A protein surface that mixes lysines, carboxylates and exposed tyrosines poses an awkward chemical problem: covering it strips water from charged and polar groups, and a binder must repay that cost. The largely helical site considered here lies on the J domain of the uncharacterized J domain-containing protein C63.13 from Schizosaccharomyces pombe, and the binder is an antibody Fv. All structures and effects on binding are computed rather than measured, reflecting how a predictive model rates each interface.

Target sequence: DYYAILNITPKASAEEIKYAYKKAALETHPDRVSPSARARATEQFQLVNEAYYVLSDNSRRAQYDRES

Starting Fv: VH: QVQLVQSGAEVKKPGSSVKVSCKASGYTFSSYDLEWVRQAPGQGLEWMGIILLRDNIEDYNQRFKGRVTITADESTSTAYMELSSLRSEDTAVYYCARAIGPFDGGLGLWGQGTLVTVSS VL: DIVMTQTPLSLSVTPGQPASISCRSSQSLLMFYGTSSLHWYLQKPGQSPQLLIYEVSKRASGVPDRFSGSGSGTDFTLKISRVEAEDVGVYYCMQTAQFPYTFGQGTKLEIK

A model of the two together, with the target as the first chain:
């Protein structure tokens, strides 16, 4: 669930999605975690990027919402 | 009036620290990200770091990671940037700047700049 | 880090003529919808930078409509339809798609 990955609701505005991405990207950044946690942080960062890719475009978001 | 007013110019010796203040007025301080940018004489702009005031999260350019600390005091609507272990190449004008909107990128409001001169 | 490369680095323009400044990112900003996270600033002599264009193409308040921005992916352009004397200064692009945020090296615009 991309909304859960960004910690937002399906009613989030485009602006709220952009801010949620900024915050999530900072929280999952490999430099903010111990070396032992970097692989997991990198994996989570990729999920955050994927969620943003889909939710930040009106067309891709609309299709995602239909299929979910 | 919406503005960012910075502390005055400083002359520092190598190895010391400087703390530049940035006082906000005319808007809800905690609703916007605040960023620090510096400019060495005759050079371009260099991003130093950010504080997400809504969430009290900060991040720094890796070039400064060990030397820069960004903080804020919400009760006085003032942000601070502290740069330690100063070197001559840290001579620059330091700017604080606010995002144009609460959720937007782009630095819509800039302080007047603070010249920090590092010389022996 | 995403490197932002501006061309030209210096531009001399006859008043009333158009000007165009290019900004290219070392990575596509599309993966982050970052085409909306590219901004342009003007720093007039002796002043703090001022925002001209944010989110690729949105003019900041008070910016004349002779300034426009466009682009996507890795290629972005700032255009001035008719250069005026007050446009003199250094223009910077900035990406805010990925930390650390980075600026282009600047384009100095002069009147000839």
């Amino acid at each position: 669930d991309y909304y859960a990955i960004l910690n937002i609701t399906p009613k989030a505005s485009a602006e709220e999605i952009k801010y949620a991405y900024k915050k999530a990207a900072l929280e999952t950044h490999p430099d903010r975690v111990s070396p032992s946690a970097r692989a997991r942080a990198t994996e989570q960062f990729q999920l955050v990027n994927e969620a943003y890719y889909v939710l930040s475009d009106n067309s891709r978001r609309a299709q995602y919402d239909r299929e979910s | 009036q919406v503005q960012l007013v910075q502390s005055g110019a400083e002359v520092k010796k190598p190895g010391s620290s400087v703390k530049v203040s940035c006082k906000a007025s005319g808007y809800t301080f905690s609703s916007y990200d605040l960023e620090w940018v510096r400019q060495a004489p005759g050079q371009g702009l260099e991003w130093m770091g950010i504080i997400l005031l809504r969430d009290n999260i900060e991040d720094y350019n890796q070039r400064f990671k060990g030397r820069v600390t960004i903080t804020a005091d919400e009760s006085t609507s003032t942000a601070y940037m502290e740069l330690s272990s100063l070197r001559s190449e840290d001579t620059a004008v330091y700017y604080c700047a606010r995002a144009i909107g609460p959720f937007d990128g782009g630095l819509g409001l800039w302080g007047q700049g603070t010249l920090v001169t590092v010389s022996s | 880090d995403i490197v932002m490369t501006q061309t030209p680095l210096s531009l001399s323009v006859t008043p009333g003529q158009p000007a165009s400044i290019s900004c290219r990112s070392s990575q596509s900003l599309l993966m982050f919808y970052g085409t909306s996270s590219l901004h342009w600033y003007l720093q007039k002599p002796g002043q703090s930078p001022q925002l001209l264009i944010y989110e690729v193409s949105k003019r900041a308040s008070g910016v004349p409509d002779r300034f426009s921005g466009s682009g996507s992916g890795t290629d972005f352009t700032l255009k001035i339809s008719r250069v005026e004397a007050e446009d003199v200064g250094v223009y910077y692009c900035m990406q805010t798609a990925q930390f650390p945020y980075t600026f282009g090296q600047g384009t100095k615009l002069e009147i000839k």

Numbering is sequential along each chain. Binder residues carry the label VH or VL, and unlabelled residues belong to the target. Each mutant is made from and compared with the incumbent, the best design so far, which is initially the starting Fv.

VH p.Arg54Ser + p.Asp55Thr alters neighbours in CDR-H2. The arginine rests against Tyr19, while the aspartate hydrogen-bonds to Tyr19 and forms a salt bridge with Lys23. Predicted affinity decreases, and no reliable binding pose emerges. Loss of the polar contacts is a plausible cause, although the mutations cannot be judged separately here.

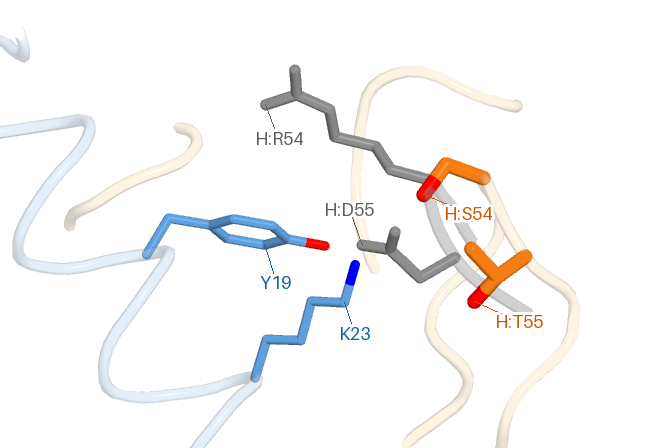
VH p.Arg54Ser + p.Asp55Thr is laid onto the incumbent's pose, with old side chains gray, new ones orange, and target Tyr19 and Lys23 blue. Throughout, dashed lines are the polar contacts of just the one model drawn; only those that persist from model to model count as bonds in the text.

VH p.Arg54Phe changes only the arginine beside Tyr19, substituting an aromatic ring. The mutant underperforms in silico and cannot be placed with confidence. A ring is apparently no substitute for arginine, even next to a tyrosine.

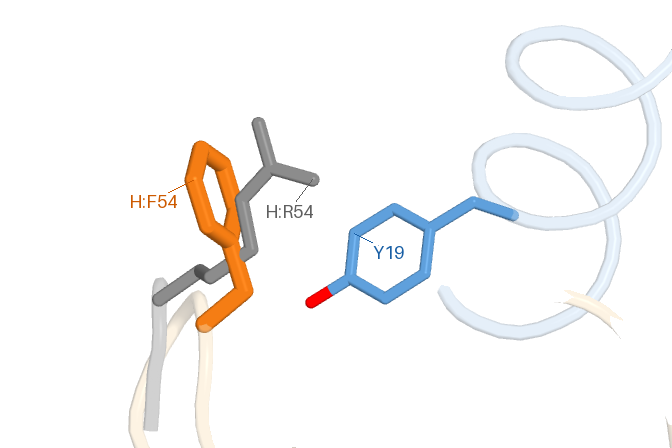
VH p.Arg54Phe is shown beside Tyr19.

VH p.Arg54Thr puts a short, branched, polar residue at the same Tyr19 contact. The result is a predicted loss, again with an uncertain pose. Since neither a ring nor a small hydroxyl side chain serves, the position may need arginine's reach, its charge or both.

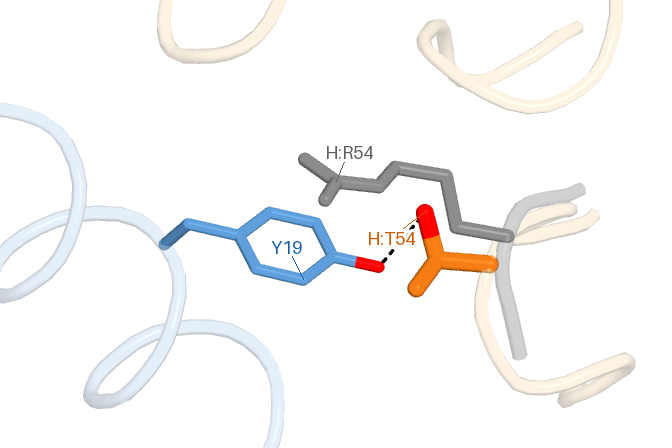
VH p.Arg54Thr is shown beside Tyr19.

In CDR-H1, VH p.Asp33Gly removes a side chain that pairs with Lys22. This mutant is inferior by the score, and its placement is unresolved. The missing salt bridge probably matters, though glycine could also loosen the loop.

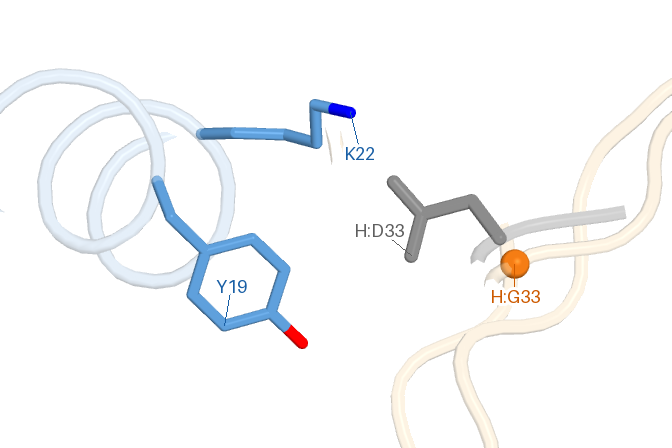
VH p.Asp33Gly is laid onto the incumbent's pose near Tyr19 and Lys22.

VL p.Tyr101Leu replaces a CDR-L3 tyrosine that only grazes Lys22. Predicted affinity decreases, and the complex is poorly defined. So slight a contact does not explain the result; the ring may instead support the surrounding loops.

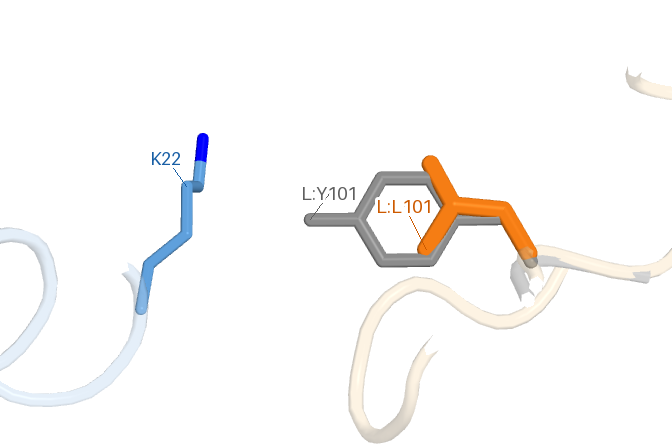
VL p.Tyr101Leu is laid onto the incumbent's pose near Lys22.

VH p.Asp33Glu + VL p.Phe32Ser lengthens the acid paired with Lys22 and removes a CDR-L1 ring lying against Asn49 and Tyr52. Predicted affinity is essentially unchanged, so the incumbent stays. The glutamate keeps the salt bridge and packs along Lys22, whereas the serine finds no lasting partner. VH Asp104 now meets Lys18, and VL Tyr33 trades Ser56 for Tyr21. Both mutations may be tolerated, or their effects may cancel.

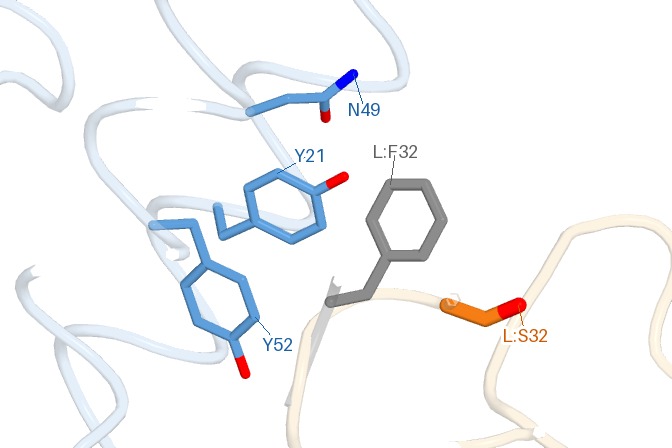
VL p.Phe32Ser is shown with Tyr21, Asn49 and Tyr52.

VL p.Tyr33Asp substitutes a small acid for the CDR-L1 tyrosine touching Tyr52, Tyr53 and Ser56. The mutant outperforms the incumbent in silico and replaces it. The aspartate retains only the Ser56 contact, but neighbouring VL Phe32 gains a backbone hydrogen bond to Arg60. A smaller, negative side chain may let the loop settle nearer that arginine.

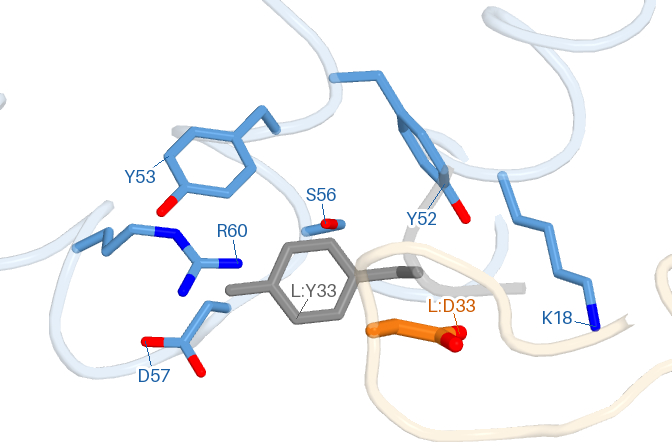
VL p.Tyr33Asp is shown among Lys18, Tyr52, Tyr53, Ser56, Asp57 and Arg60.

VH p.Leu34Ile + p.Asp55Thr changes a leucine with no persistent target contact, along with the aspartate that engages Tyr19 and Lys23. A large predicted loss follows, with no dependable pose. Suspicion falls on the missing carboxylate, but a structural effect of the isoleucine cannot be excluded.

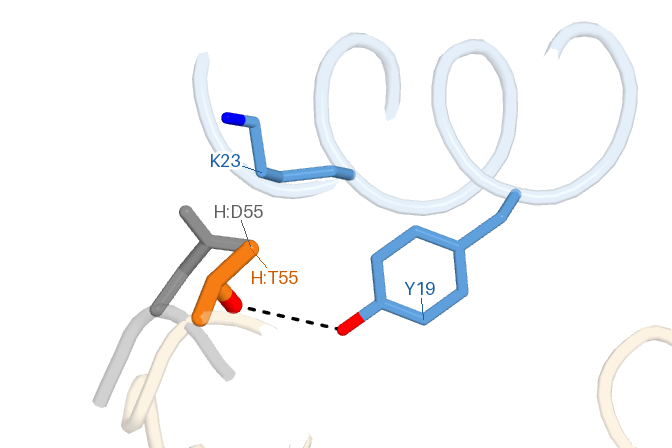
VH p.Asp55Thr is shown with Tyr19 and Lys23.

VH p.Asp59Phe + p.Phe103Tyr replaces a CDR-H2 acid lying against Leu26 and adds a hydroxyl to the CDR-H3 ring covering Glu15, Glu16 and Tyr19. Predicted affinity increases greatly, and both mutations pass into the incumbent. VH Phe59 spans Leu26, His29 and Asp31, while VH Tyr103 keeps the old ring's partners. VH Ile57 exchanges Lys23 for Arg32, framework VH Gln62 reaches Asp31, and VL Phe99 gains a backbone hydrogen bond to His29. A nonpolar ring plausibly suits Leu26 better than a carboxylate does, though this mutant alone cannot apportion the credit.

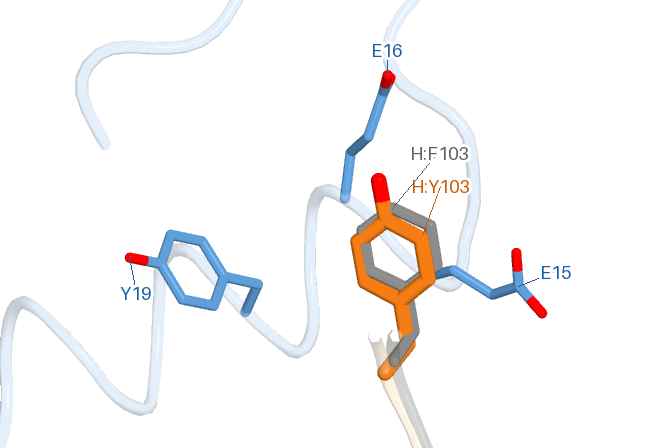
VH p.Phe103Tyr is shown with Glu15, Glu16 and Tyr19.

VH p.Gly105Asp introduces an acid at a CDR-H3 position that has no stable contact with the target. The mutant is superior by the score and becomes the incumbent. Its new carboxylate forms a salt bridge with Lys22, and VH Tyr103 gains a backbone hydrogen bond to Lys18. The likely benefit is fuller compensation of Lys22, whose ammonium group can serve this acid as well as VH Asp33.

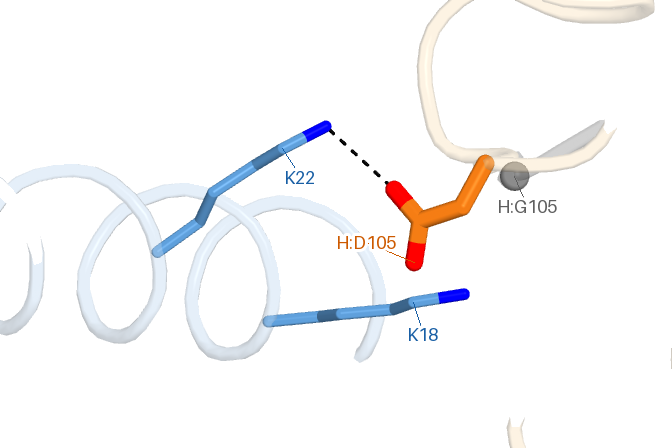
VH p.Gly105Asp is shown with Lys18 and Lys22.

VH p.Asp55Trp places an indole where the aspartate bonds to Tyr19 and Lys23. Predicted affinity decreases sharply. The Fv adopts a different pose, in which the tryptophan hydrogen-bonds to the Asn7 backbone and lies against Asn7, Tyr19, Ala20 and Lys23. This broader packing seems unable to replace a well-placed charge pair and the bond to Tyr19.

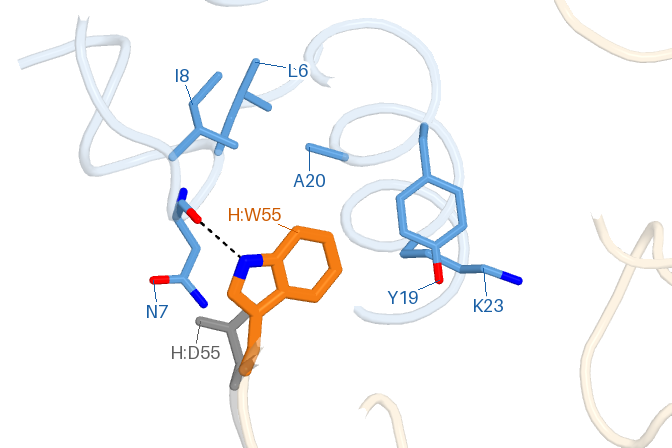
VH p.Asp55Trp is shown near Asn7, Tyr19, Ala20 and Lys23, with the incumbent laid onto the mutant's pose.

VH p.Asp55Ile exchanges the same partner of Tyr19 and Lys23 for a branched hydrocarbon. The mutant is far inferior by the score and has no convincing pose. The probable reason is that this side chain can neither accept a hydrogen bond nor balance the lysine's charge.

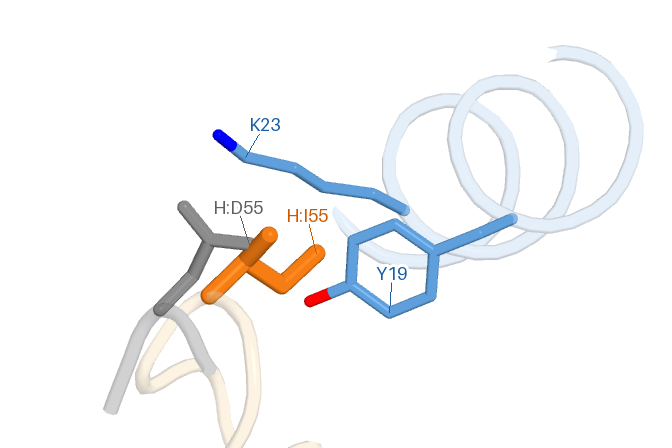
VH p.Asp55Ile is laid onto the incumbent's pose beside Tyr19 and Lys23.

VH p.Phe59Asp restores the starting acid in place of the ring spanning Leu26, His29 and Asp31. The outcome is a predicted loss. The aspartate touches only Leu26, and VL Phe99 loses its backbone hydrogen bond to His29. Because VH Tyr103 remains, this reversal isolates a contribution from VH Phe59, probably through its wider coverage of the patch.

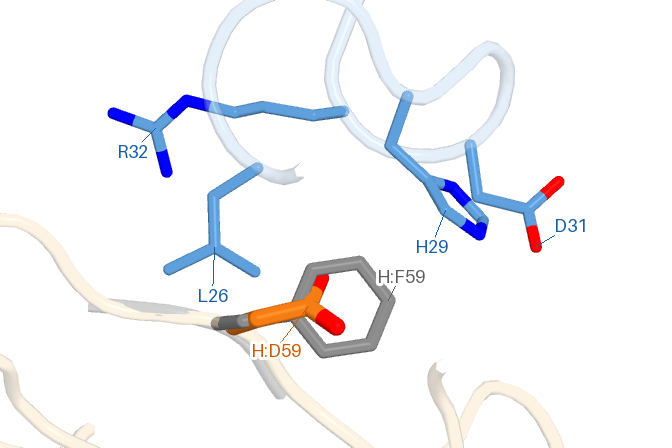
VH p.Phe59Asp is shown with Leu26, His29, Asp31 and Arg32.

VH p.Asp104Glu extends a CDR-H3 acid at the fringe of Lys18 and Lys22. By the score the mutant is about level with the incumbent, which is retained. The glutamate's contacts are just as marginal, suggesting that extra reach adds little here.

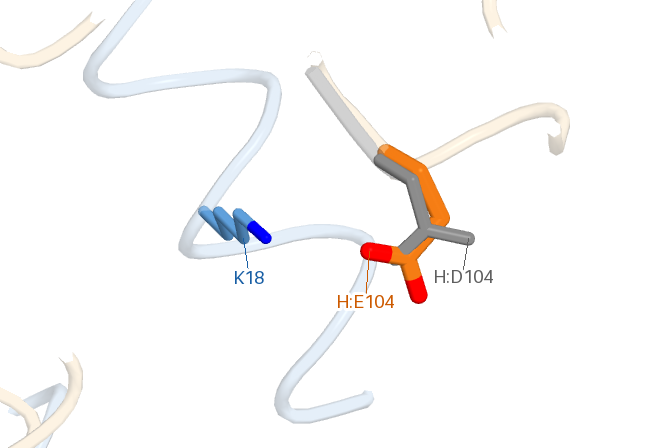
VH p.Asp104Glu is shown near Lys18.

VH p.Glu58Arg + VL p.Phe99Asp reverses the charge of a CDR-H2 residue that makes a backbone hydrogen bond to Arg32. It also replaces the CDR-L3 phenylalanine that covers Lys22 and Leu26 and has a backbone bond to His29. The mutant underperforms heavily in silico. VH Arg58 has no steady partner, while VL Asp99 still touches Leu26 and pairs with Arg32. VH Leu52 loses Tyr19 and Leu26, and the Tyr19 hydrogen bond passes from VH Asp55 to VH Asp33. The new salt bridge apparently fails to repay the disrupted packing, for which either mutation could be responsible.

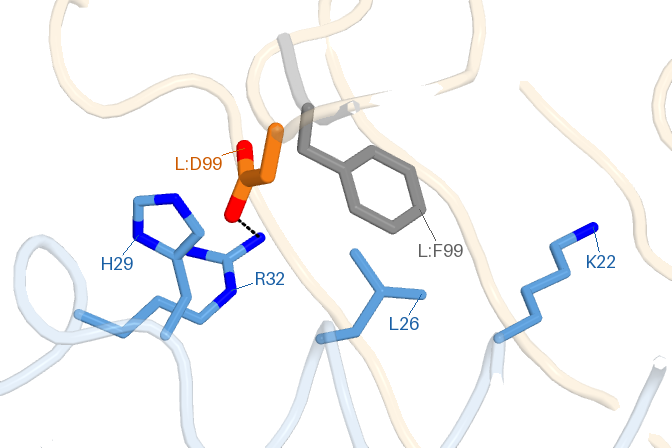
VL p.Phe99Asp is shown with Lys22, Leu26, His29 and Arg32.

VH p.Leu52His + VL p.Phe99Asp combines the same CDR-L3 mutation with a change to the CDR-H2 leucine nestled among Tyr19, Lys23 and Leu26. The predicted loss is large. In a shifted pose, the histidine hydrogen-bonds to Tyr19 and touches Lys23, and VL Asp99 again pairs with Arg32. VH Asp33 loses its salt bridge to Lys22, and VH Asp55 lets go of Tyr19. Making both positions polar probably weakens the hydrophobic cover over Leu26.

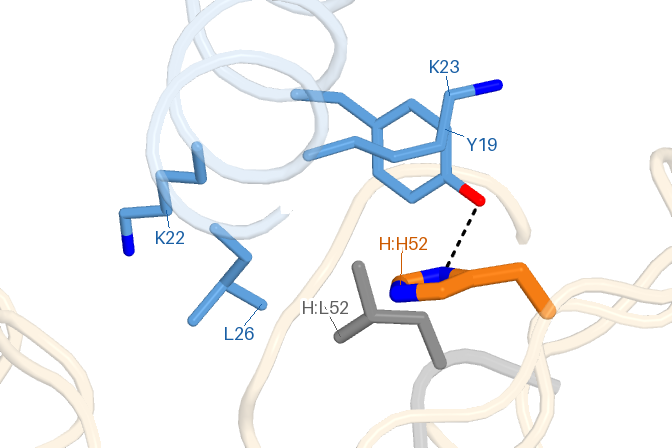
VH p.Leu52His is shown with Tyr19, Lys22, Lys23 and Leu26.

VH p.Asp55Ser offers Tyr19 and Lys23 a small, neutral hydroxyl in place of their carboxylate partner. Predicted affinity decreases steeply. The pose shifts, leaving the serine only brushing Asn7 and Glu27. VH Asp33 switches from Lys22 to Lys23 and Tyr19, while VH Leu52 loses Tyr19 and Leu26. With bulky, aliphatic and small polar replacements all disfavoured, the carboxylate itself appears to hold the interface in register.

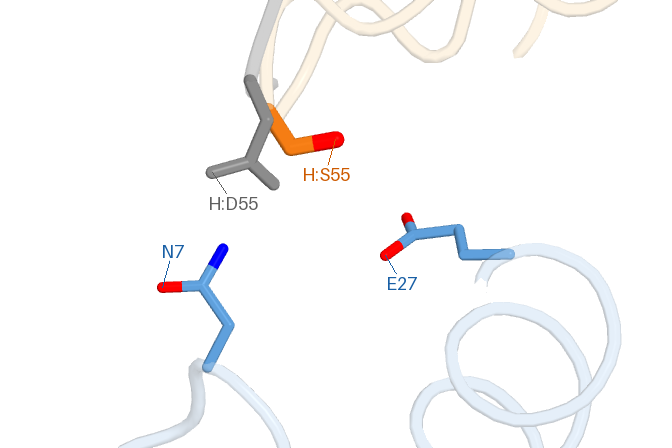
VH p.Asp55Ser is shown near Asn7 and Glu27, with the incumbent laid onto the mutant's pose.

VH p.Leu52Gln + VL p.Glu55Val puts an amide at the leucine touching Tyr19, Lys23 and Leu26, and removes the CDR-L2 acid paired with Lys18. By the score, the mutant is greatly inferior. The glutamine retains only Leu26, and the valine makes no lasting contact. The hydrogen bonds from VH Asp55 to Tyr19 and from VH Tyr103 to Lys18 also disappear. Reduced packing and the lost salt bridge may both contribute, despite new contacts such as VL Met31 against Tyr21.

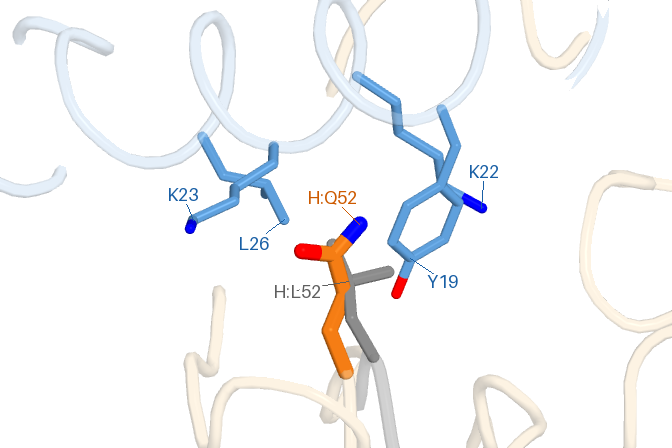
VH p.Leu52Gln is shown with Tyr19, Lys22, Lys23 and Leu26.

The best design of the series carries VH p.Asp59Phe + p.Phe103Tyr + p.Gly105Asp together with VL p.Tyr33Asp. It far outperforms the starting Fv in silico, and its interface is predicted with confidence.

Final Fv: VH: QVQLVQSGAEVKKPGSSVKVSCKASGYTFSSYDLEWVRQAPGQGLEWMGIILLRDNIEFYNQRFKGRVTITADESTSTAYMELSSLRSEDTAVYYCARAIGPYDDGLGLWGQGTLVTVSS VL: DIVMTQTPLSLSVTPGQPASISCRSSQSLLMFDGTSSLHWYLQKPGQSPQLLIYEVSKRASGVPDRFSGSGSGTDFTLKISRVEAEDVGVYYCMQTAQFPYTFGQGTKLEIK

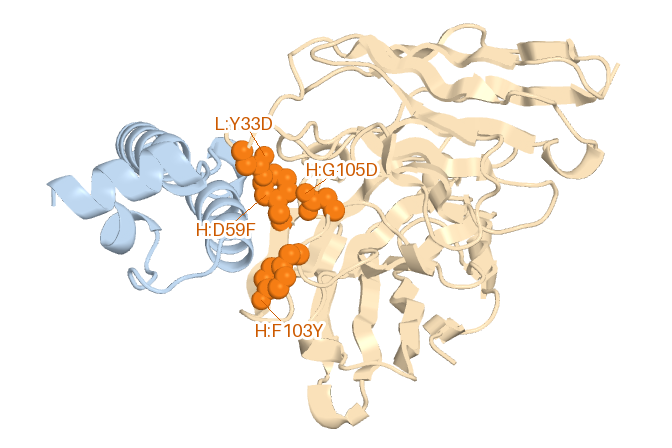
The whole final complex shows the target in pale blue and the binder in pale orange, with side chains that differ from the start as orange spheres.

For this target, the predictions favour carboxylates placed directly against the lysines: VH Asp33 and VH Asp105 at Lys22, and VH Asp55 between Lys23 and Tyr19. VL Glu55 at Lys18 fits the pattern, though it is never tested alone. Around Leu26 they favour hydrophobic side chains, most clearly VH Phe59, with VH Leu52 and VL Phe99 supported only by double mutants. Beside Tyr19, VH Arg54 is preferred to every replacement tried, and VH Tyr103 supplies an aromatic face whose hydroxyl is of undetermined value. The small acid VL Asp33 is preferred to tyrosine near Ser56, whereas VL Tyr101 is better kept than changed to leucine.

The predictions argue against removing the paired acids, putting polar groups over Leu26, or accepting new contacts at the cost of the bonds to Tyr19, Lys22 and Lys23.